User: The target is an acyl-CoA thioesterase from Bacteroidota.

Target sequence: MKHTTELKIRGYHLDGYGHVNNARYLELLEEARWQYLDIINAKSYFEERNLAFVVVNINISYKYPITQGQTLRIETEPSKKGNTSWIFHQIGYLNDSSTQVIDAVVTFVLLDAKTGKPVKVNEEMQEVLLPR

Starting minibinder: SEIELLRADAEAAALVPLRFLREMGHPIRPEILSAERSGDRLRVVVLASAYRSADDPTPVLESRITHTFRLRN

A model of the two together, with the target as the first chain:
């Protein structure tokens, strides 16, 4: 399942040189992941079980500049990676075009918030995070 | 230089993916593992380590961020 998030670039996303800096891109990608989780109603499932999403790896490529007044259109698609990890593949496009601004593979684990330990992927979690 | 700016920006951004752990009181320290140029691309790898506390240097979690930048020149 893919989800599209549209985020307008504002002056507060820019550094003193007029560029969107790396921290802002990572924050925009994070917002898109939260919107995905909201749409699929996954947030309550994990909150009730004291599970937190923790990013353990990001591989991001910056392909085209974006600036104030333009829209970053992020497509977010989750998948299972292995026994304890998950992936969000996130591609951000310029406005309504096919021009890729960023391409990111974000790997996360579900952490038991009270013990600090990662939990294993199970079938129920897959149905919650990867609905059809 | 553009490369030095991008390295510093990549290092500073390492705090973002572990924000939840930082909010729980775990210090986060970034470390640039590599910065390699190939043509018009720069690949910077940063390791972000969350520690149990300021007094305990054992990492409780690590996050790796690989940035591939397009250099203007």

Advisor: All structures and outcomes here are computed predictions, with no binding measurements behind them.

User: Would the binder mutations Leu6→Glu + Glu62→Phe + Arg70→Ile tighten or loosen the predicted grip?

Advisor: Loosen it, so the starting design stays. Positions 6 and 62 only graze the target either way. Ile70 gains a backbone hydrogen bond with target Tyr62 and rests against Lys63, but binder His67 loses contact with target Ile60, which may offset that.

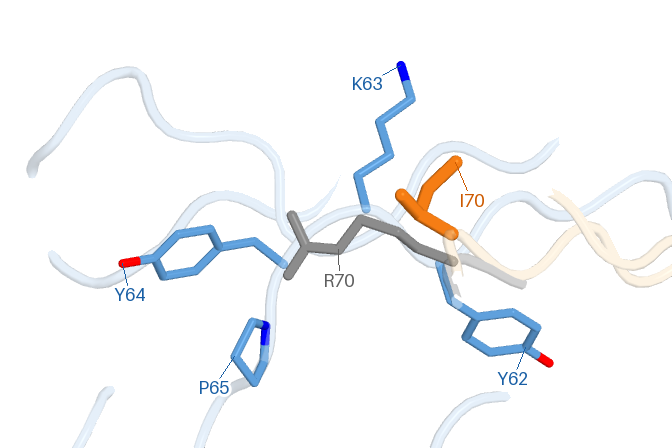
Arg70→Ile beside target Tyr62 and Lys63, with the old side chain gray, the new one orange and target residues blue. Dashes in these pictures mark polar contacts in a single prediction; the text goes by what most predictions agree on, which may be fewer bonds.

User: How does Glu62→Phe + His67→Asn fare against the start?

Advisor: It fares better in the prediction and becomes the best design so far. On the binder's third strand, the smaller Asn67 keeps histidine's hydrogen bond and contact with target Tyr62 but gives up Ile60. Phe62 just brushes target Val56. These contacts don't explain the gain.

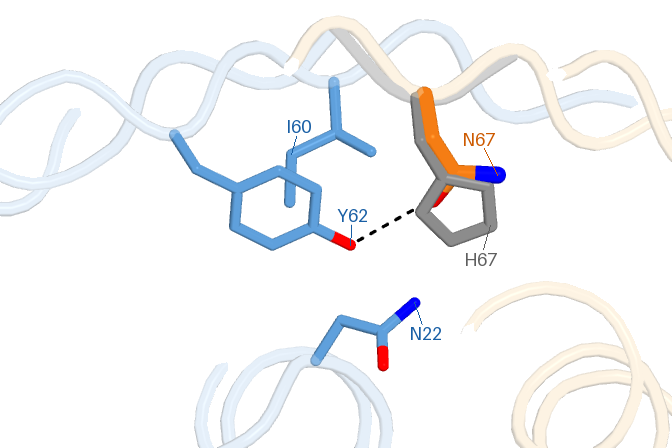
His67→Asn with target Asn22, Ile60 and Tyr62.

User: Is that design a worse binder after Asp9→Asn + Arg64→Phe + Thr68→Gln?

Advisor: Yes, it is predicted to bind worse. Asn9, in the first helix, gains a backbone hydrogen bond to target Asn22. Positions 64 and 68 keep their backbone pairing with the target's strand, so the contacts leave the loss unexplained.

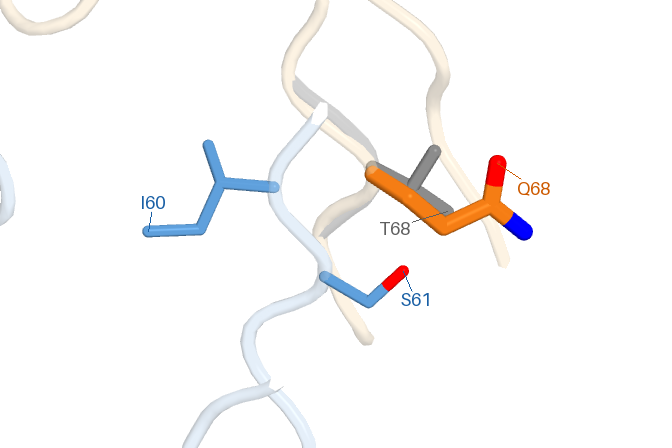
Thr68→Gln with target Ile60 and Ser61.

User: Would Ala10→Ser + Leu61→Tyr + Phe69→Glu tighten or loosen the modelled grip?

Advisor: Loosen it greatly, leaving no reliable binding arrangement. Leu61 had rested on target Val54, and Phe69 against target Asn22 and Tyr62. Swapping that ring for a charge may be costly, though either other mutation could contribute.

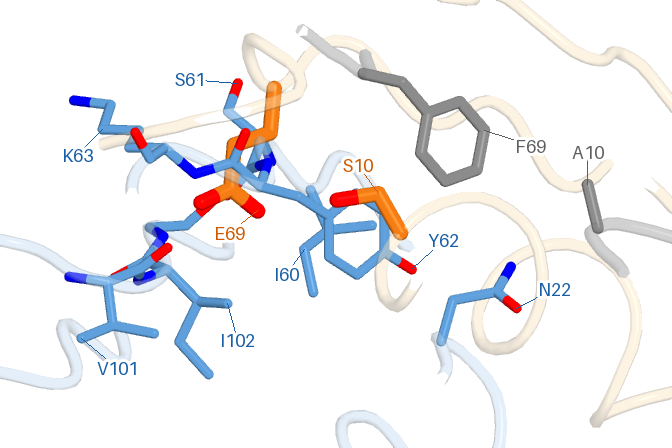
Phe69→Glu and Ala10→Ser, laid onto the earlier design's pose, with target Asn22, Ile60 and Tyr62.

User: How does Arg19→Lys + Thr66→Tyr + Asn67→Tyr compare with the best design so far?

Advisor: It fares worse in the model. Arg19, in the second helix, forms salt bridges with target Glu27 and Glu30, whereas lysine hardly reaches Glu30. The tyrosines add contacts with target Asn57 and Ile60, but position 67 loses its hydrogen bond to Tyr62. The lost polar interactions may outweigh the added packing.

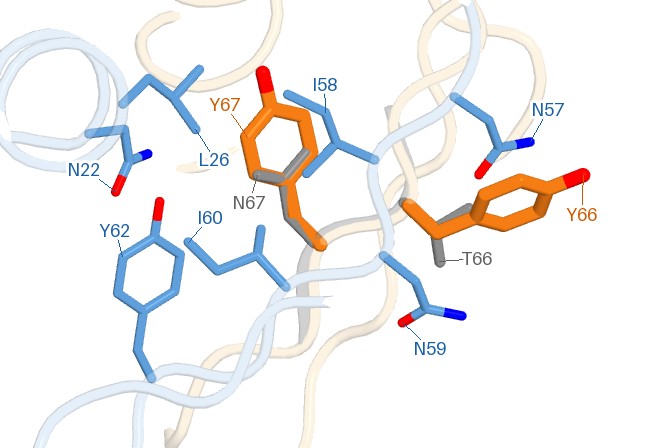
Thr66→Tyr and Asn67→Tyr with target Asn57, Asn59, Ile60 and Tyr62.

User: Is the binder worse after Leu18→Met + Phe20→Gln + Ser63→Val?

Advisor: No, it is predicted to bind better, and this becomes the best design so far. Ser63 had hydrogen-bonded to the backbone of target Val55, while valine nestles against both Val55 and Val56. A greasy, strand-favoring side chain plausibly suits that patch. Met18 and Gln20 make no lasting contact, giving up Phe20's touch on target Ala52, but they may still share the credit.

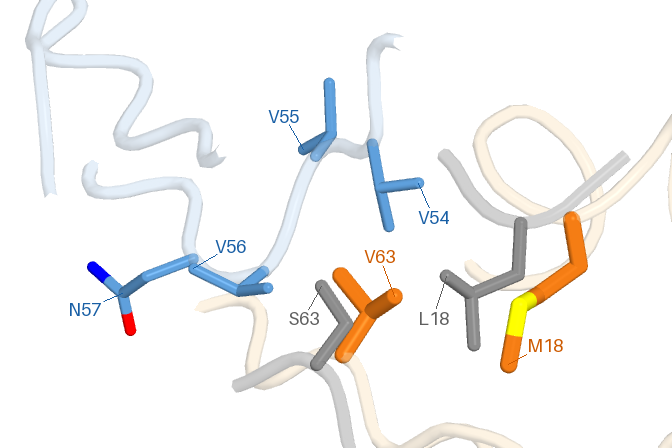
Ser63→Val and Leu18→Met with target Val54, Val55 and Val56.

User: Starting from there, would Ala10→Tyr + Thr68→Val + Arg70→Gln tighten or loosen the grip?

Advisor: Loosen it, by prediction. Tyr10 only skims target Asn22, as alanine did. Val68 keeps threonine's contacts, and Gln70 adds a backbone hydrogen bond with target Tyr62. Nothing in those contacts accounts for the decline.

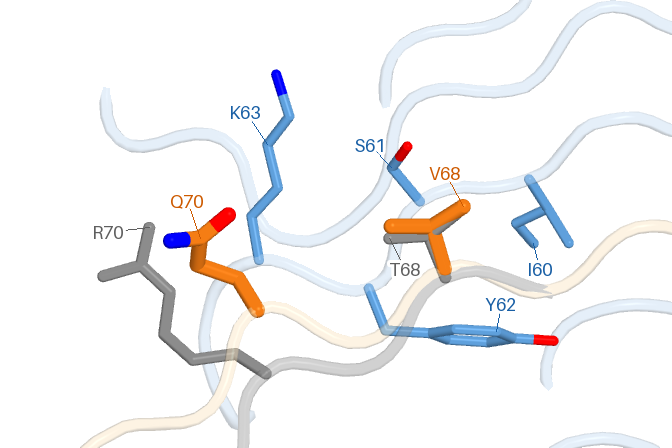
Thr68→Val and Arg70→Gln with target Ile60, Ser61, Tyr62 and Lys63.

User: How does Glu11→Lys + Pro17→Ser + Ile65→Thr fare?

Advisor: About equally in the model, so the best design so far stands. Position 11 stays off the interface. Ser17 and Thr65 both ease away from target Ile58, while binder Asp9 gains a hydrogen bond to target Asn22, perhaps compensating.

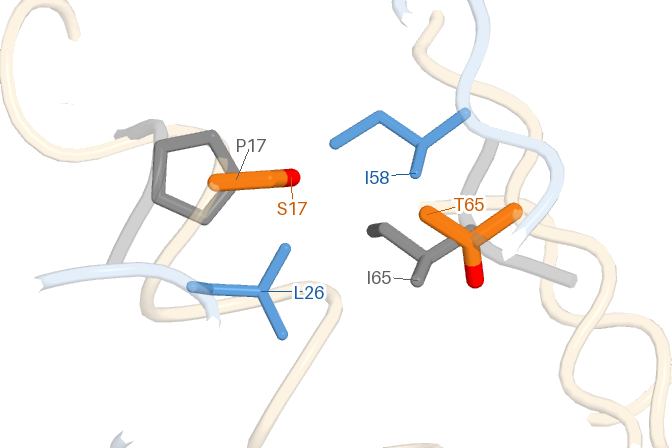
Pro17→Ser and Ile65→Thr with target Leu26 and Ile58.

User: Is the binder worse after Phe62→Leu + Ile65→Phe?

Advisor: Yes, its predicted binding is worse. Position 62 remains peripheral. Phe65 still meets target Ile58, but binder Val63 loses target Val55, and Arg64 loses its backbone hydrogen bond with target Val56. The larger ring may be prying the paired strands apart.

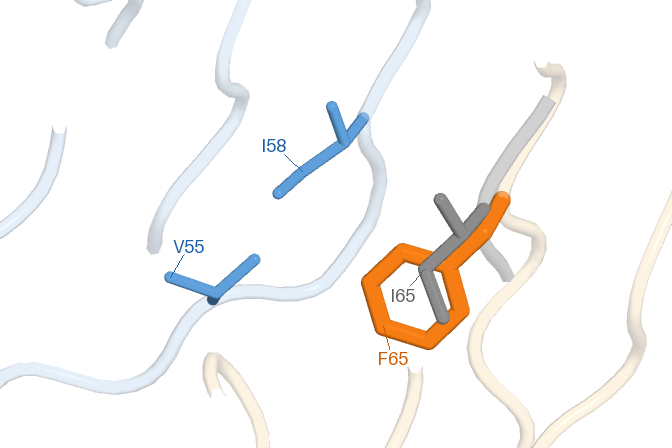
Ile65→Phe with target Val55 and Ile58.

User: Would Ala10→Gln + Val16→Arg tighten or loosen the computed grip?

Advisor: Loosen it sharply, and the binder shifts position. Val16 fits against Ala23, Leu26 and Glu27 on the target's helix, while arginine retains only Glu27. It may be too long for that spot, though Gln10, still marginal to target Asn22, could also matter.

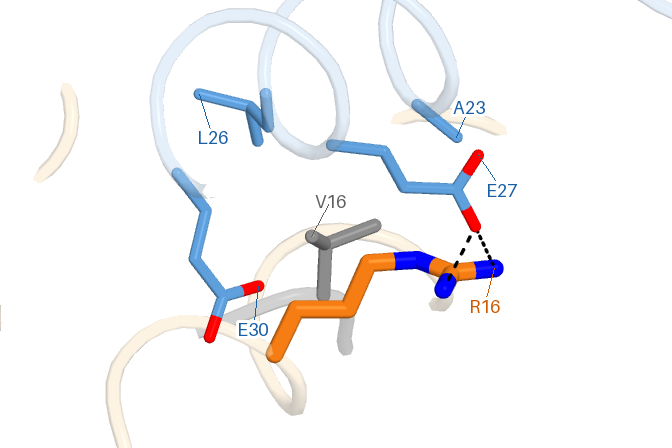
Val16→Arg with target Ala23, Leu26, Glu27 and Glu30.

User: How does Ile65→Glu + Arg70→Glu fare?

Advisor: Far worse in the prediction. Glu70 gains a backbone hydrogen bond with target Tyr62 and contact with Lys63. Glu65 still lies against target Ile58, but now puts a charge beside a hydrophobic side chain, a likely penalty.

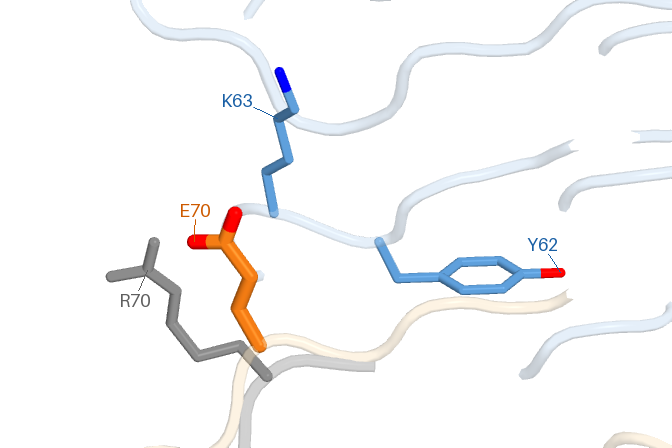
Arg70→Glu with target Tyr62 and Lys63.

User: Is the binder worse after Phe62→His + Thr66→Ser + Arg72→Tyr?

Advisor: No, it is expected to bind about the same, and nothing is carried forward. Ser66 preserves threonine's backbone bonds with target Ile58 and Ile60 and its contact with Asn59. Positions 62 and 72 have little target contact to lose.

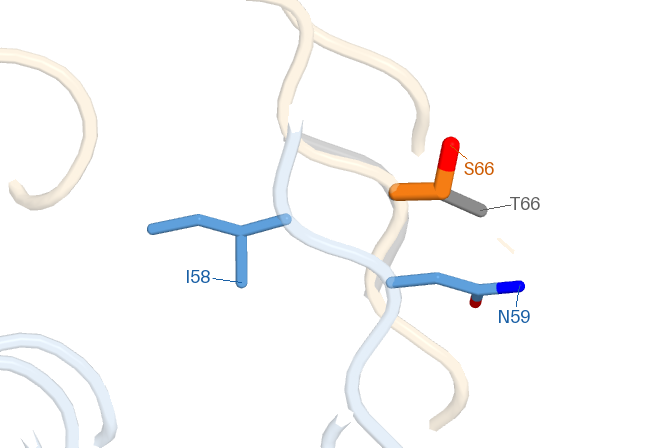
Thr66→Ser with target Ile58 and Asn59.

User: Would Leu61→Ile + Thr68→His tighten or loosen the predicted grip?

Advisor: Neither, likely, so both are left behind. Ile61 keeps target Val54 and also reaches Val56. His68 retains the strand pairing and adds a hydrogen bond to target Asn59. The extra contacts bring no clear benefit.

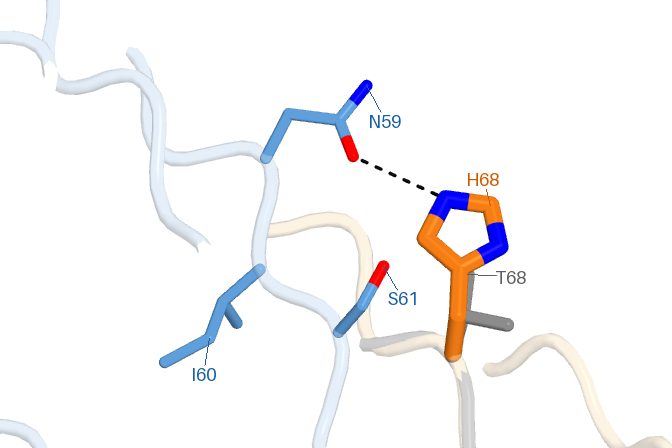
Thr68→His with target Asn59, Ile60 and Ser61.

User: How does Val16→Asn + Phe69→Asn fare?

Advisor: About equally in the model, so the best design so far is unchanged. Asn16 keeps target Leu26 but loses Ala23 and Glu27. Asn69 stays against target Tyr62 and hydrogen-bonds to Asn22, where phenylalanine simply leaned. Compact, neutral amides seem tolerable at both sites.

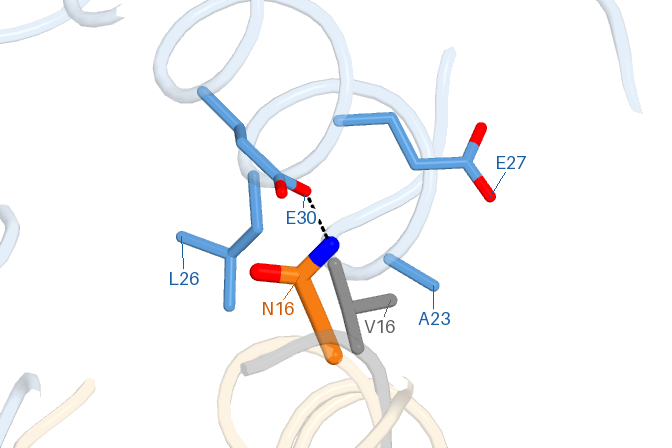
Val16→Asn with target Ala23, Leu26, Glu27 and Glu30.

User: Is the binder worse after Ala10→Arg + Arg64→Lys?

Advisor: Yes, it is predicted to bind much worse. Lys64 keeps the backbone pairing, but Arg10 has no stable target contact, and binder Ala13 and Val16 lose target Asn22 and Ala23 respectively. A larger residue at 10 may unsettle the first helix.

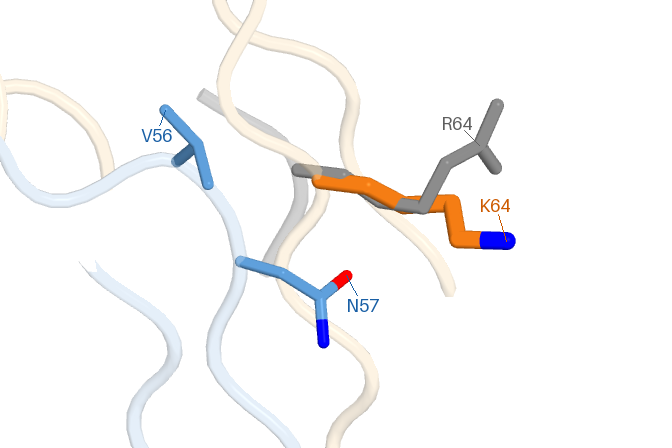
Arg64→Lys with target Val56 and Asn57.

User: Would Ala13→Ser + Pro17→Asp + Arg19→Glu tighten or loosen the modelled grip?

Advisor: Loosen it greatly. Ser13 loses target Asn22, and Glu19 forfeits the salt bridge with target Glu30. Asp17 leaves target Ile58 and pairs with Arg33, but also sits near Glu30. Trading attraction for repulsion at that glutamate probably hurts.

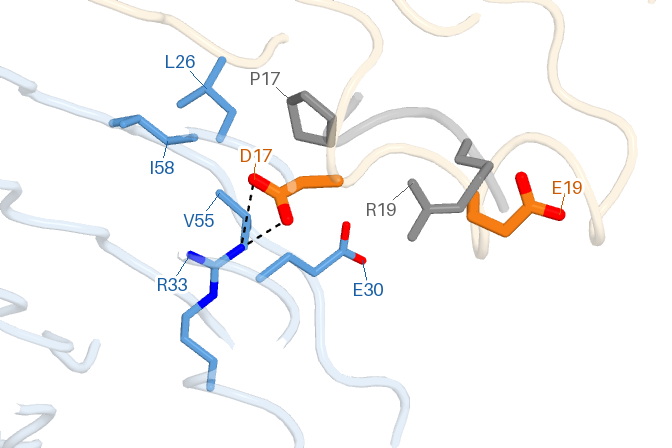
Pro17→Asp and Arg19→Glu with target Glu30, Arg33, Val55 and Ile58.

User: How does Pro17→Ala + Ile65→Trp + Phe69→Lys fare?

Advisor: Far worse, with no dependable complex predicted. Pro17 and Ile65 both sat against target Ile58, where tryptophan may be too bulky. Lysine also puts a charge where Phe69 met target Tyr62. The effects can't be separated.

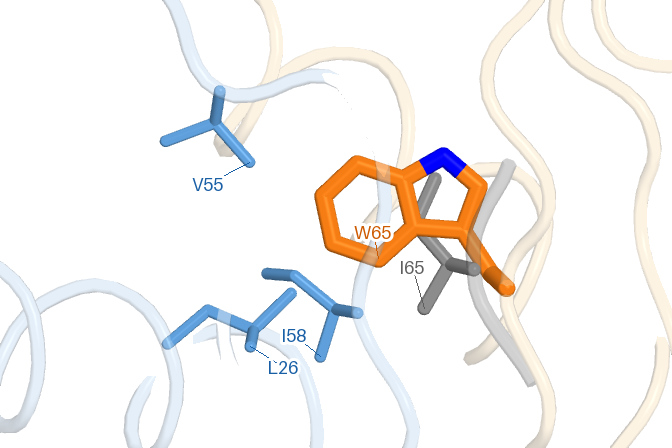
Ile65→Trp with target Leu26, Val55 and Ile58.

User: Is the binder worse after Ile65→Thr + Asn67→His + Arg70→Val?

Advisor: No, predicted binding is about the same, and these aren't kept. Thr65, branched like isoleucine, maintains contact with target Ile58. His67 keeps the hydrogen bond to target Tyr62 and regains Ile60, while position 70 stays at the fringe.

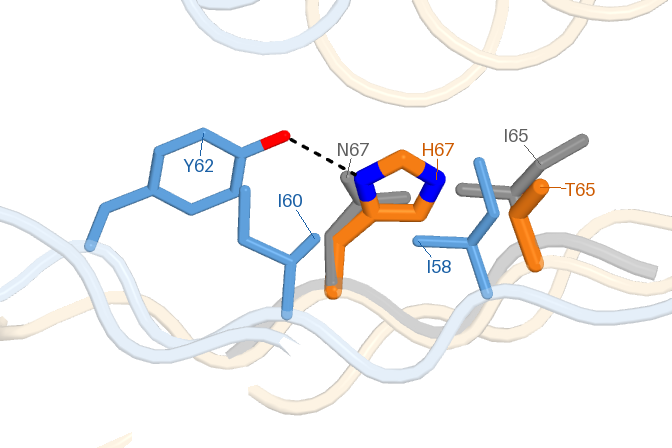
Asn67→His and Ile65→Thr with target Ile58, Ile60 and Tyr62.

User: Would Pro17→Gly + Leu61→Gln + Arg70→Gly tighten or loosen the computed grip?

Advisor: Loosen it. Gln61 keeps target Val54 and hydrogen-bonds to Val55's backbone, and Gly70 stays marginal. But Gly17 loses target Ile58, binder Val16 loses target Leu26, and Arg19 switches from target Glu30 to Glu27. Glycine's flexibility may unsettle that stretch.

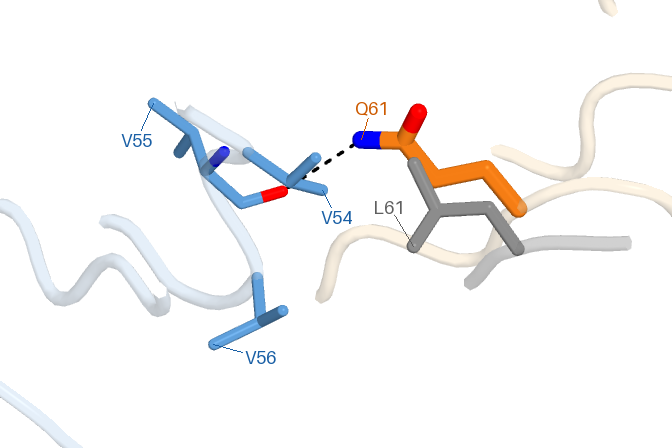
Leu61→Gln with target Val54, Val55 and Val56.

User: Which design is best overall?

Advisor: The one carrying Leu18→Met + Phe20→Gln + Glu62→Phe + Ser63→Val + His67→Asn. It is predicted to bind far better than the start, with a confidently modelled interface.

Final sequence: SEIELLRADAEAAALVPMRQLREMGHPIRPEILSAERSGDRLRVVVLASAYRSADDPTPVLFVRITNTFRLRN

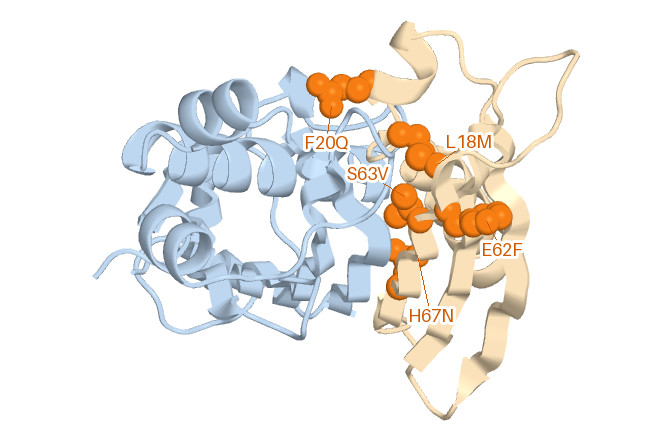
The final complex, with the target pale blue, the binder pale orange and side chains that differ from the start as orange spheres.

User: What does this target want from a binder?

Advisor: The predictions favor a strand that pairs with the target's own, with binder positions 64, 66 and 68 making backbone hydrogen bonds from target Val56 to Tyr62. Along it, they favor aliphatic side chains at 61 and 63 against target Val54 to Val56, and isoleucine or threonine at 65 against Ile58. Beside target Tyr62, asparagine or histidine suits 67, and phenylalanine or asparagine suits 69. Facing the target's helix, they favor compact residues at 13 and 16, with Arg19 reaching target Glu30.

Mutations always came in groups, so individual blame is an inference. Still, the predictions argue against large rings at 65, charges at 16, 65 or 69, and acids near target Glu30. Every design replacing Ala10, Arg19 or Arg64 also fares worse in the model, and extra contacts alone are no promise of a better result.